# Fitting two helices to the strands of a bacterial toxin

How does a helical protein hold on to a surface made of strands and loops? A helix spends most of its backbone hydrogen bonds on itself, so its side chains must do most of the work. Here they face a mixture of small and bulky nonpolar residues, exposed backbone and acidic groups, and any polar atom they bury needs a partner to replace the water it loses.

The target is a toxin from the Terrabacteria group, or possibly one domain of it: MEIFGSARKHGIADLDIAHAVDHAMAAGEQDDGKVVYLGPDRAGNMLEVVSVLRDDGTEIVIHAMWMRRIYETYLPDKGDTDG

The starting design is a 94-residue minibinder: SLPLILNLLKKIITISKNIGADKAASIAEEIHDFVKNNGETMDPLEFQRLANEGIDKLEKEVDKLGEFKRAGLKRLLRALRSAIRVYVEARLAQ

Folding the sequences together gives this model.
Amino acid sequence: MEIFGSARKHGIADLDIAHAVDHAMAAGEQDDGKVVYLGPDRAGNMLEVVSVLRDDGTEIVIHAMWMRRIYETYLPDKGDTDG
Amino acid sequence: SLPLILNLLKKIITISKNIGADKAASIAEEIHDFVKNNGETMDPLEFQRLANEGIDKLEKEVDKLGEFKRAGLKRLLRALRSAIRVYVEARLAQ
């Protein structure tokens, strides 16, 4: 996983970005096939991390920040019990 | 490369478990084990065909999810198919 300078703009450490991707609780698709991961940093704070995937599976993180409240509805609650 | 394929599968497994998609997680675990055990030794074209059959099963379960979760996992499945294709092409060129 590569992390571009644009991903560091909001002051999120590289290890916290990696932690959030590795422990993602949800993923979505953004414009042009970018992936957004919603996951915790090492302290448990929720991040939104955007990556670009190359054809060979190499992942380039281009954006990372504290997860905006608009994404909260996409996280699992206490597990899906509605079946 | 196999490590990249296995890393994609690990992310798919983790996300599937976290969203409660237990069938999807189970199928993704089967694909992960298949790739780990056969990716270096099996005929590359047979490996690709069987991996893609597993991914087809996984995609059917992912298609049952809500729109956001479905789109994210389907994007990762698309990346997984591409990474397998690139790996197989590299093996055939050896």
């Amino acid at each position: 996983m590569e992390i571009f300078g644009s991903a560091r703009k909001h002051g999120i450490a590289d290890l916290d970005i990696a932690h959030a991707v590795d422990h993602a609780m949800a993923a979505g698709e953004q414009d042009d096939g970018k992936v957004v991961y919603l996951g915790p940093d090492r302290a448990g704070n929720m991040l939104e991390v955007v990556s670009v995937l190359r054809d060979d599976g190499t992942e380039i993180v281009i954006h990372a920040m504290w997860m905006r409240r608009i994404y909260e509805t996409y996280l699992p609650d206490k597990g899906d019990t509605d079946g | 490369s196999l490590p990249l394929i296995l890393n994609l599968l690990k992310k798919i497994i983790t996300i599937s478990k976290n969203i409660g998609a237990d069938k999807a997680a189970s199928i993704a675990e089967e694909i992960h084990d298949f790739v780990k055990n056969n990716g270096e030794t099996m005929d590359p074209l047979e490996f690709q065909r069987l991996a893609n059959e597993g991914i087809d099963k996984l995609e059917k379960e992912v298609d049952k999810l809500g729109e956001f979760k479905r789109a994210g996992l389907k994007r990762l499945l698309r990346a997984l198919r591409s990474a397998i294709r690139v790996y197989v092409e590299a093996r055939l060129a050896q």

All structures and binding effects described here are computed, and none has been measured at the bench.

The binder meets the target with helices 1 and 4. Each mutant is made from the running best, initially the starting design, and compared with it. Residues belong to the binder unless identified as the target's.

## The middle of the interface

Q: On helix 4, G72 grazes target A27, G28 and E29, while L76 rests on target V35. What does G72A/L76R do?

A: It is predicted to impair binding severely. The model finds no reliable placement for the binder, so new contacts cannot be read. Crowding from the added methyl or a charge on a nonpolar surface could be responsible.

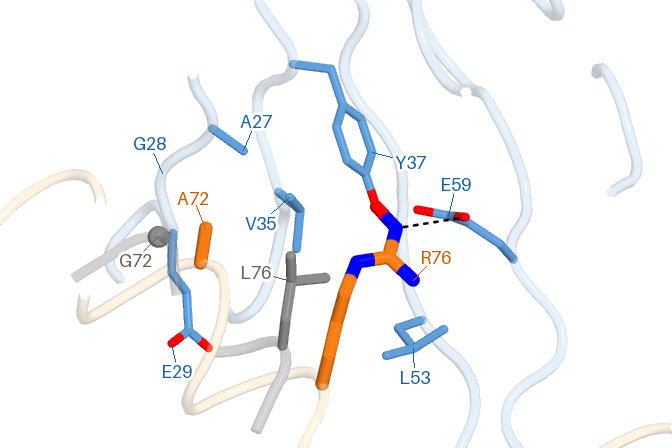
G72A/L76R, with old side chains in gray, new ones in orange, and target A27, G28, E29, V35, Y37, L53 and E59 in blue. These views use one predicted model apiece and draw its polar contacts as dashes; the text follows the consensus of the predictions, so the two can differ.

Q: I19, on helix 1, lightly brushes target M25, P76 and D80. What if it changes along with the same glycine, in I19L/G72A?

A: Predicted binding is greatly reduced, and the pose is again uncertain. Both mutants share G72A, which suggests that there is little room between helix 4 and the target strand, although neither tests that substitution alone.

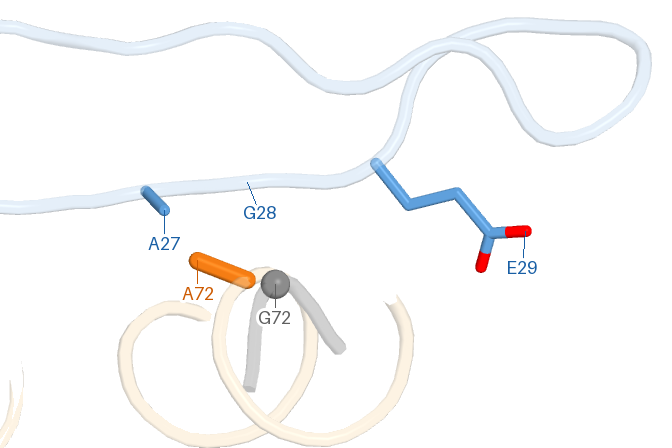
G72A laid onto the earlier design's pose, beside target A27, G28 and E29.

Q: L8, on helix 1, only just reaches target L53 and G57. How does L8T fare?

A: It is predicted to bind far worse. T8 has no steady target contact, L4 leaves target D56, and L76 leaves target V35. The salt bridge to target E29 passes from R78 to R75, and R85 bonds to the backbone of target D55. Leucine may help position the helices in a way that a small, β-branched threonine cannot.

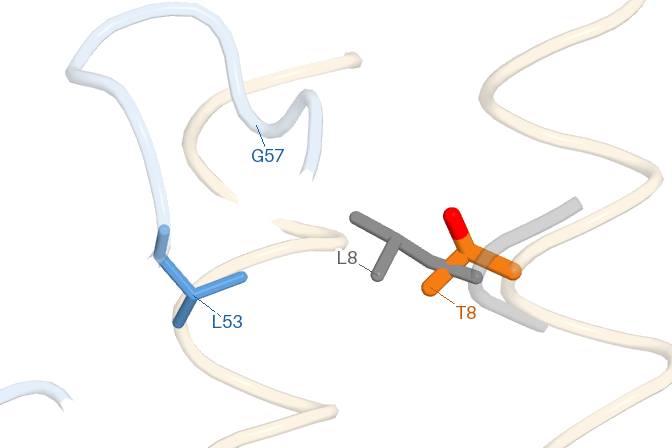
L8T with target L53 and G57.

## Along the target from H23 to E29

Q: On helix 1, T14 lies against target H23, while N18 touches target M25 and hydrogen-bonds to the backbone of target A24. What follows from T14R/N18R?

A: This mutant is much less likely to bind, by the model, and has no dependable pose. Long, charged arginines may be unable to reproduce the close contacts of short polar residues.

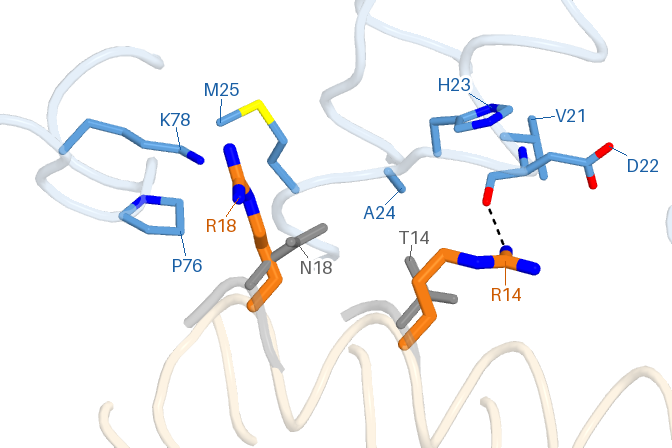
T14R/N18R near target V21, D22, H23, A24, M25, P76 and K78.

Q: K69, on helix 4, makes glancing contact with target A27, Y74 and D80. What is the effect of K69Y?

A: It is predicted to be strongly deleterious. No trustworthy complex emerges to explain why, though a rigid ring may be harder to accommodate here than a flexible lysine.

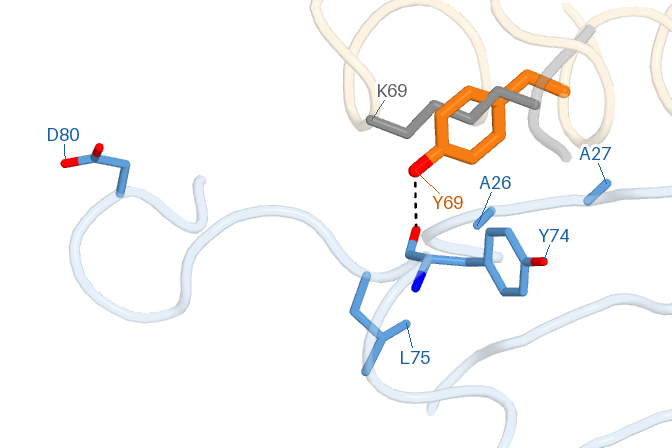
K69Y among target A26, A27, Y74, L75 and D80.

Q: I15, on helix 1, nestles against target A24, A26 and Y37. What happens when I15V removes one carbon?

A: Predicted binding falls sharply, and the binder has no settled position. The likely reason is that isoleucine fills the space between two small alanines and a tyrosine, where valine falls short.

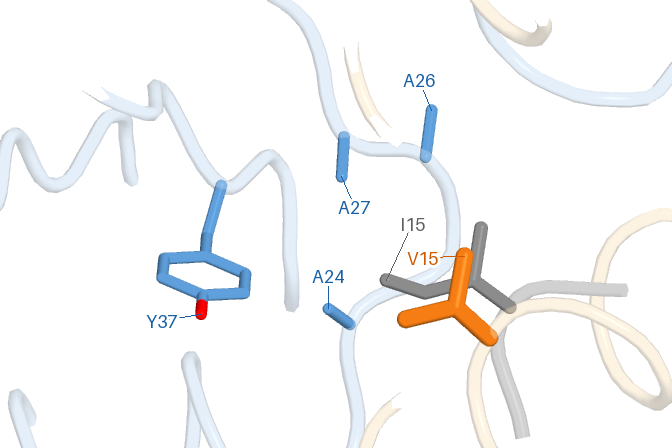
I15V facing target A24, A26, A27 and Y37.

Q: R78, on helix 4, forms a salt bridge with target E29. How does the charge reversal R78E compare?

A: It is predicted to bind much worse. E78 holds no steady target contact. R85 gains a bond to the backbone of target D55, but S82 lets go of that residue and L4 loses target D56. A carboxylate near target E29 probably brings repulsion, which may matter more than the missing bridge.

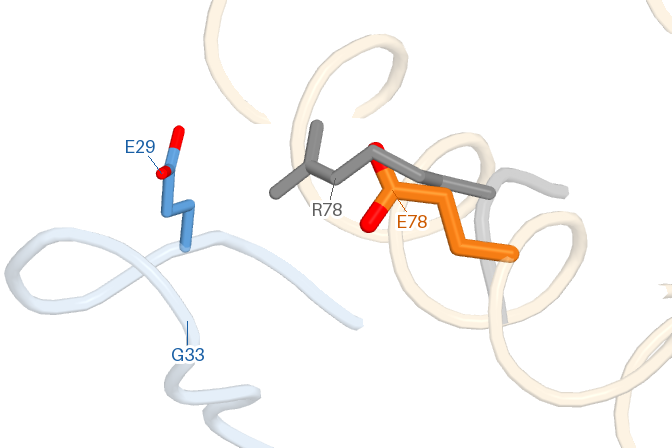
R78E with target E29 and G33.

Q: A71, also on helix 4, sits at the fringe of target E29. What does adding a hydroxyl through A71S do?

A: It is predicted to improve binding, and this mutant becomes the running best. S71 hydrogen-bonds to the backbone of target E29, while L76 loses its contact with target V35. Serine plausibly gives exposed strand backbone a partner with very little added bulk.

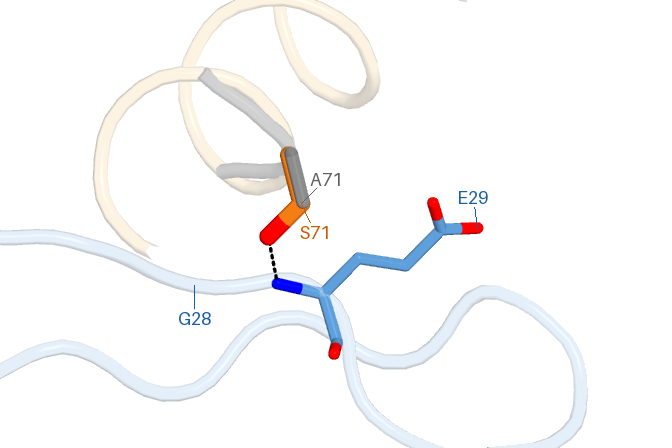
A71S beside target G28 and E29.

## The target's D55 loop and neighbouring surfaces

Q: A71S is now carried forward. Farther along helix 4, S82 lies against target D55 and hydrogen-bonds to its backbone. What comes of S82T?

A: Predicted binding is greatly reduced. T82 still touches target D55 but makes no hydrogen bond, A83 loses its contacts with target D55 and D56, and K11 leaves target Y37. Gains elsewhere, including I19 against target A26, do not compensate. The extra methyl probably disturbs the close fit of loop and helix.

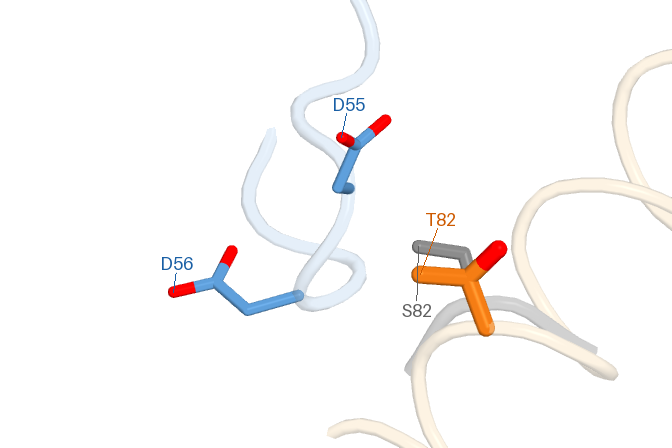
S82T at target D55 and D56.

Q: I19 skims target M25 and P76 in the running best. Does I19M change anything?

A: It is predicted to be about neutral and is not carried forward. M19 brushes the same residues, while F68 loses contact with target V36 and Y71. Position 19 seems peripheral enough to accept this nonpolar exchange.

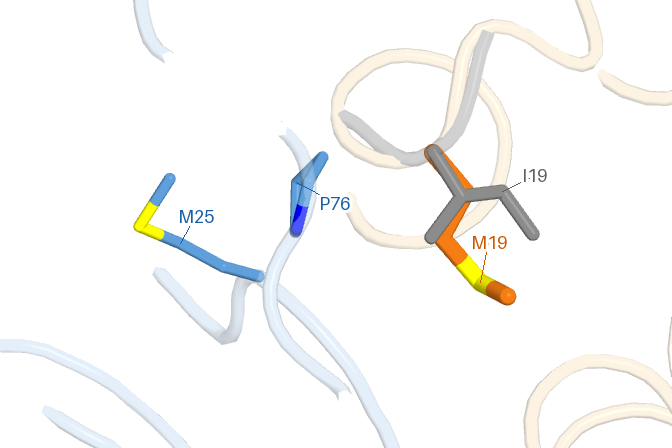
I19M near target M25 and P76.

Q: I15 contacts target A24, A26 and Y37, and S82 bonds to target D55. What about I15V/S82I?

A: The pair is predicted to impair binding heavily, leaving no reliable pose. I15V was already predicted to be deleterious alone, so the cost of S82I is unknown, although isoleucine has no hydroxyl to offer the loop.

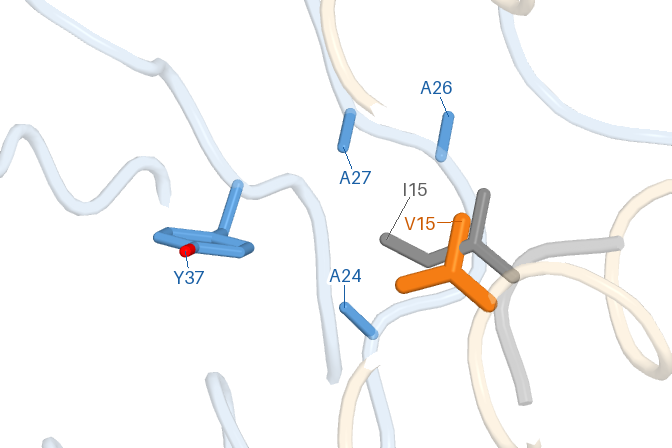
I15V from the double mutant, with target A24, A26, A27 and Y37.

Q: L76, on helix 4, now leans on target Y37. How is L76H received?

A: By the model, it is far less likely to bind. H76 does contact target V35, Y37 and L53, and it hydrogen-bonds to the tyrosine. Despite other gains, however, K11 loses target Y37, T14 loses target H23, and I15 loses target A24. The polar ring may be costly to bury and may displace helix 1.

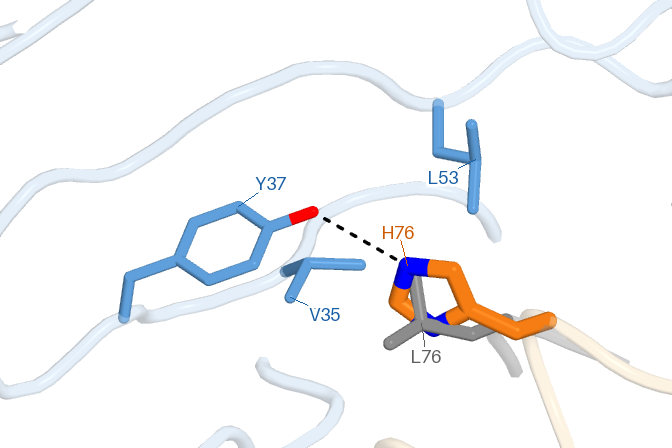
L76H against target V35, Y37 and L53.

Q: A83, on helix 4, touches target D56 and shares a backbone-to-backbone hydrogen bond with target D55. What does A83L bring?

A: It is predicted to be highly deleterious. L83 reaches target D56 and G57, but the backbone bond disappears and L4 loses those same two residues. R75 gains a salt bridge to target D55 and a bond to the backbone of target L53. Leucine probably props the loop away from the helix, where alanine lets the backbones meet.

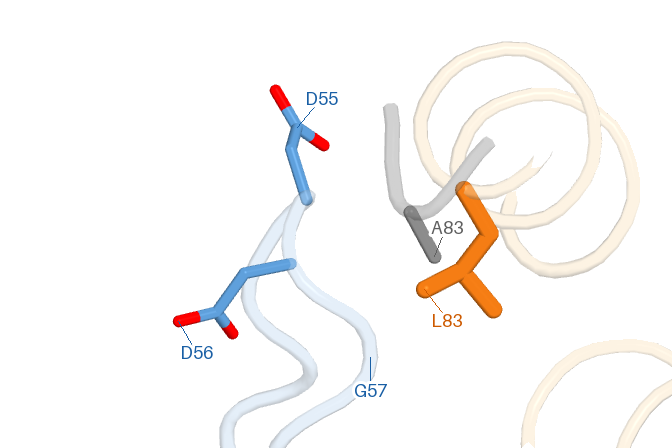
A83L beside target D55, D56 and G57.

## The two ends of the interface and the helix 1 flank

Q: On helix 4, F68 sits among target A27, G28, V36, L38, Y71 and Y74, and A79 abuts target L53. What if F68S/A79F relocates the aromatic ring?

A: Predicted binding drops steeply, and the model cannot place the binder with confidence. Serine may leave a largely nonpolar pocket empty, and F79 may crowd target L53, but the two effects cannot be separated.

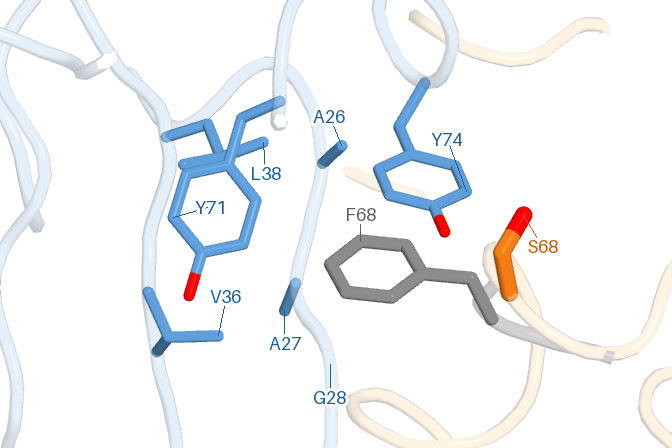
F68S laid onto the earlier design's pose, among target A26, A27, G28, V36, L38, Y71 and Y74.

Q: T14 still meets target H23, and N18 target A24 and M25. How do lysines do here, in T14K/N18K?

A: The mutant is predicted to bind far worse, with no convincing pose. Together with the arginine pair, this suggests that at least one of these positions is ill suited to a long cation.

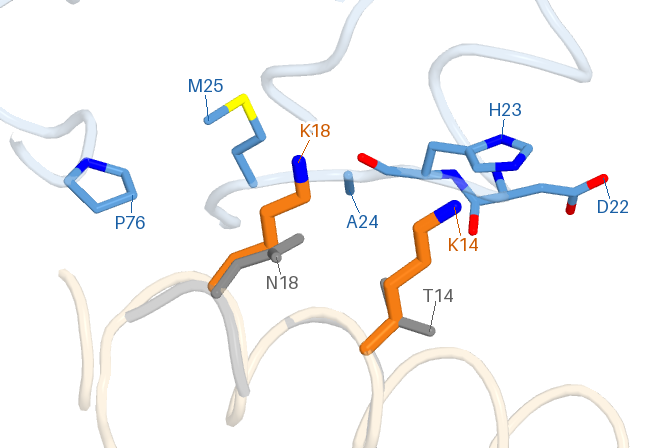
T14K/N18K laid onto the earlier design's pose, with target D22, H23, A24, M25 and P76.

Q: K69 grazes target A27 and Y74, while R78 pairs with target E29. What results from K69Y/R78A?

A: Predicted binding is much reduced. Y69 lies against target A26 and Y74 and bonds to the latter's backbone, but A78 has no steady partner and R75 slips off target L53. Since K69Y alone also fared poorly, the ring may cost more than its contacts repay, though R78A could contribute.

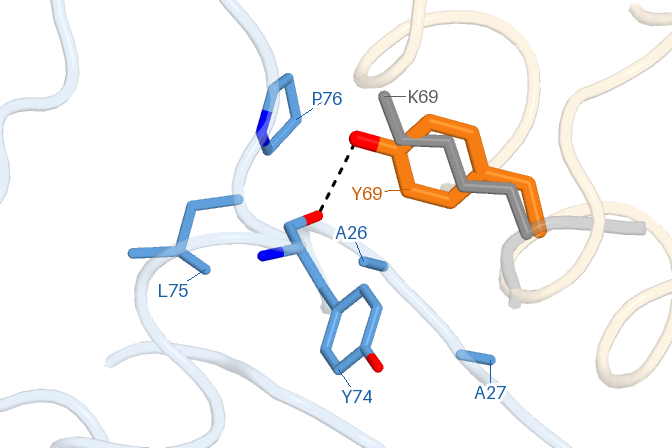
K69Y from the double mutant, near target A26, A27, Y74, L75 and P76.

Q: On helix 1, K11 lies across target V21 and Y37 and forms a salt bridge with target E59. On helix 4, V86 touches target D55 and D56. What does K11M/V86I do?

A: It is predicted to impair binding greatly, and no secure pose is found. Methionine can mimic lysine's nonpolar stem but lacks its charge, so the missing bridge is one plausible cause. Extra bulk against the loop is another.

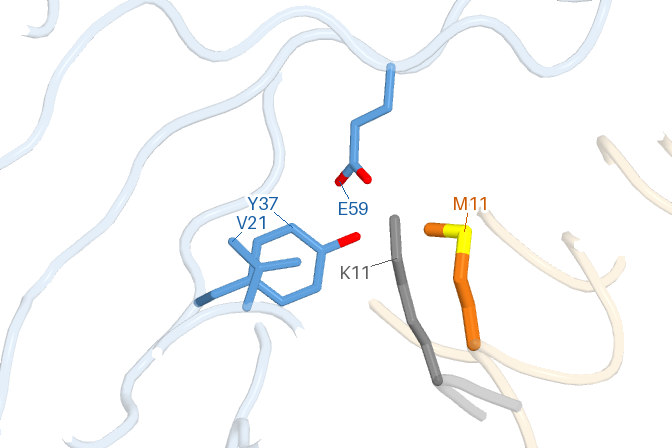
K11M with target V21, Y37 and E59.

Q: With K69 still brushing target A27 and Y74, and R78 bridging to target E29, how does K69N/R78N fare?

A: It is predicted to be beneficial and becomes the running best. N69 rests on target A26 and hydrogen-bonds to the backbone of target A27, whereas N78 has no steady contact. F68 also reaches target A26, and R75 bonds to the backbone of target L53. A compact amide may suit the strand better than lysine or tyrosine, but neither substitution is tested alone. The salt bridge appears dispensable in this combination.

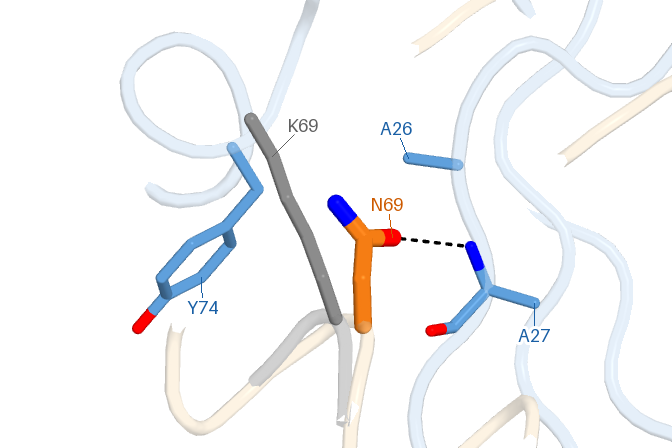
K69N beside target A26, A27 and Y74.

## The interface as a whole

The overall best carries K69N/A71S/R78N and is predicted to bind far better than the start, with a confidently modelled interface.

Its sequence is: SLPLILNLLKKIITISKNIGADKAASIAEEIHDFVKNNGETMDPLEFQRLANEGIDKLEKEVDKLGEFNRSGLKRLLNALRSAIRVYVEARLAQ

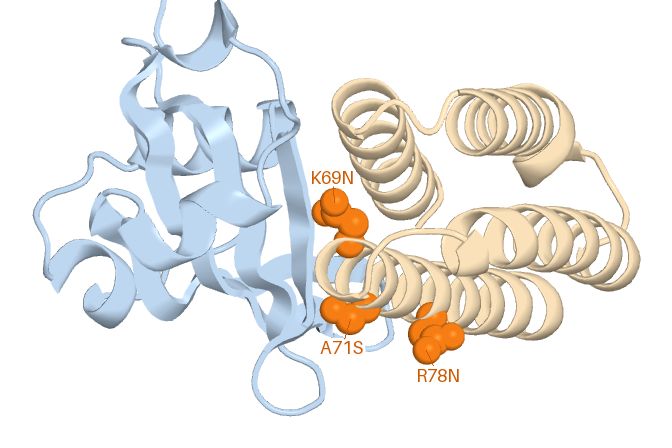
The whole final complex, with the target in pale blue, the binder in pale orange and the side chains of K69N/A71S/R78N as orange spheres.

The predictions favor a closely fitted nonpolar surface. I15 sits against target A24, A26 and Y37, L76 shares that tyrosine, and the ring of F68 lies among target L38, Y71 and Y74. Leucine is also preferred to threonine at position 8, despite its slight contact.

Around these, they favor short polar side chains that hydrogen-bond to the target's backbone: N18 to target A24, N69 to target A27, S71 to target E29 and S82 to target D55. The longer R75 bonds to the backbone of target G33 and L53, and K11 supplies a positive charge for target E59. Where the chains run close, small residues appear best, as at A83 and probably G72.

The predictions argue against shortening I15, adding bulk at 82 or 83, and placing a polar ring at 76, tyrosine at 69, an acid at 78 or long cations at both 14 and 18. They favor new contacts that fit the available space while leaving both helices seated.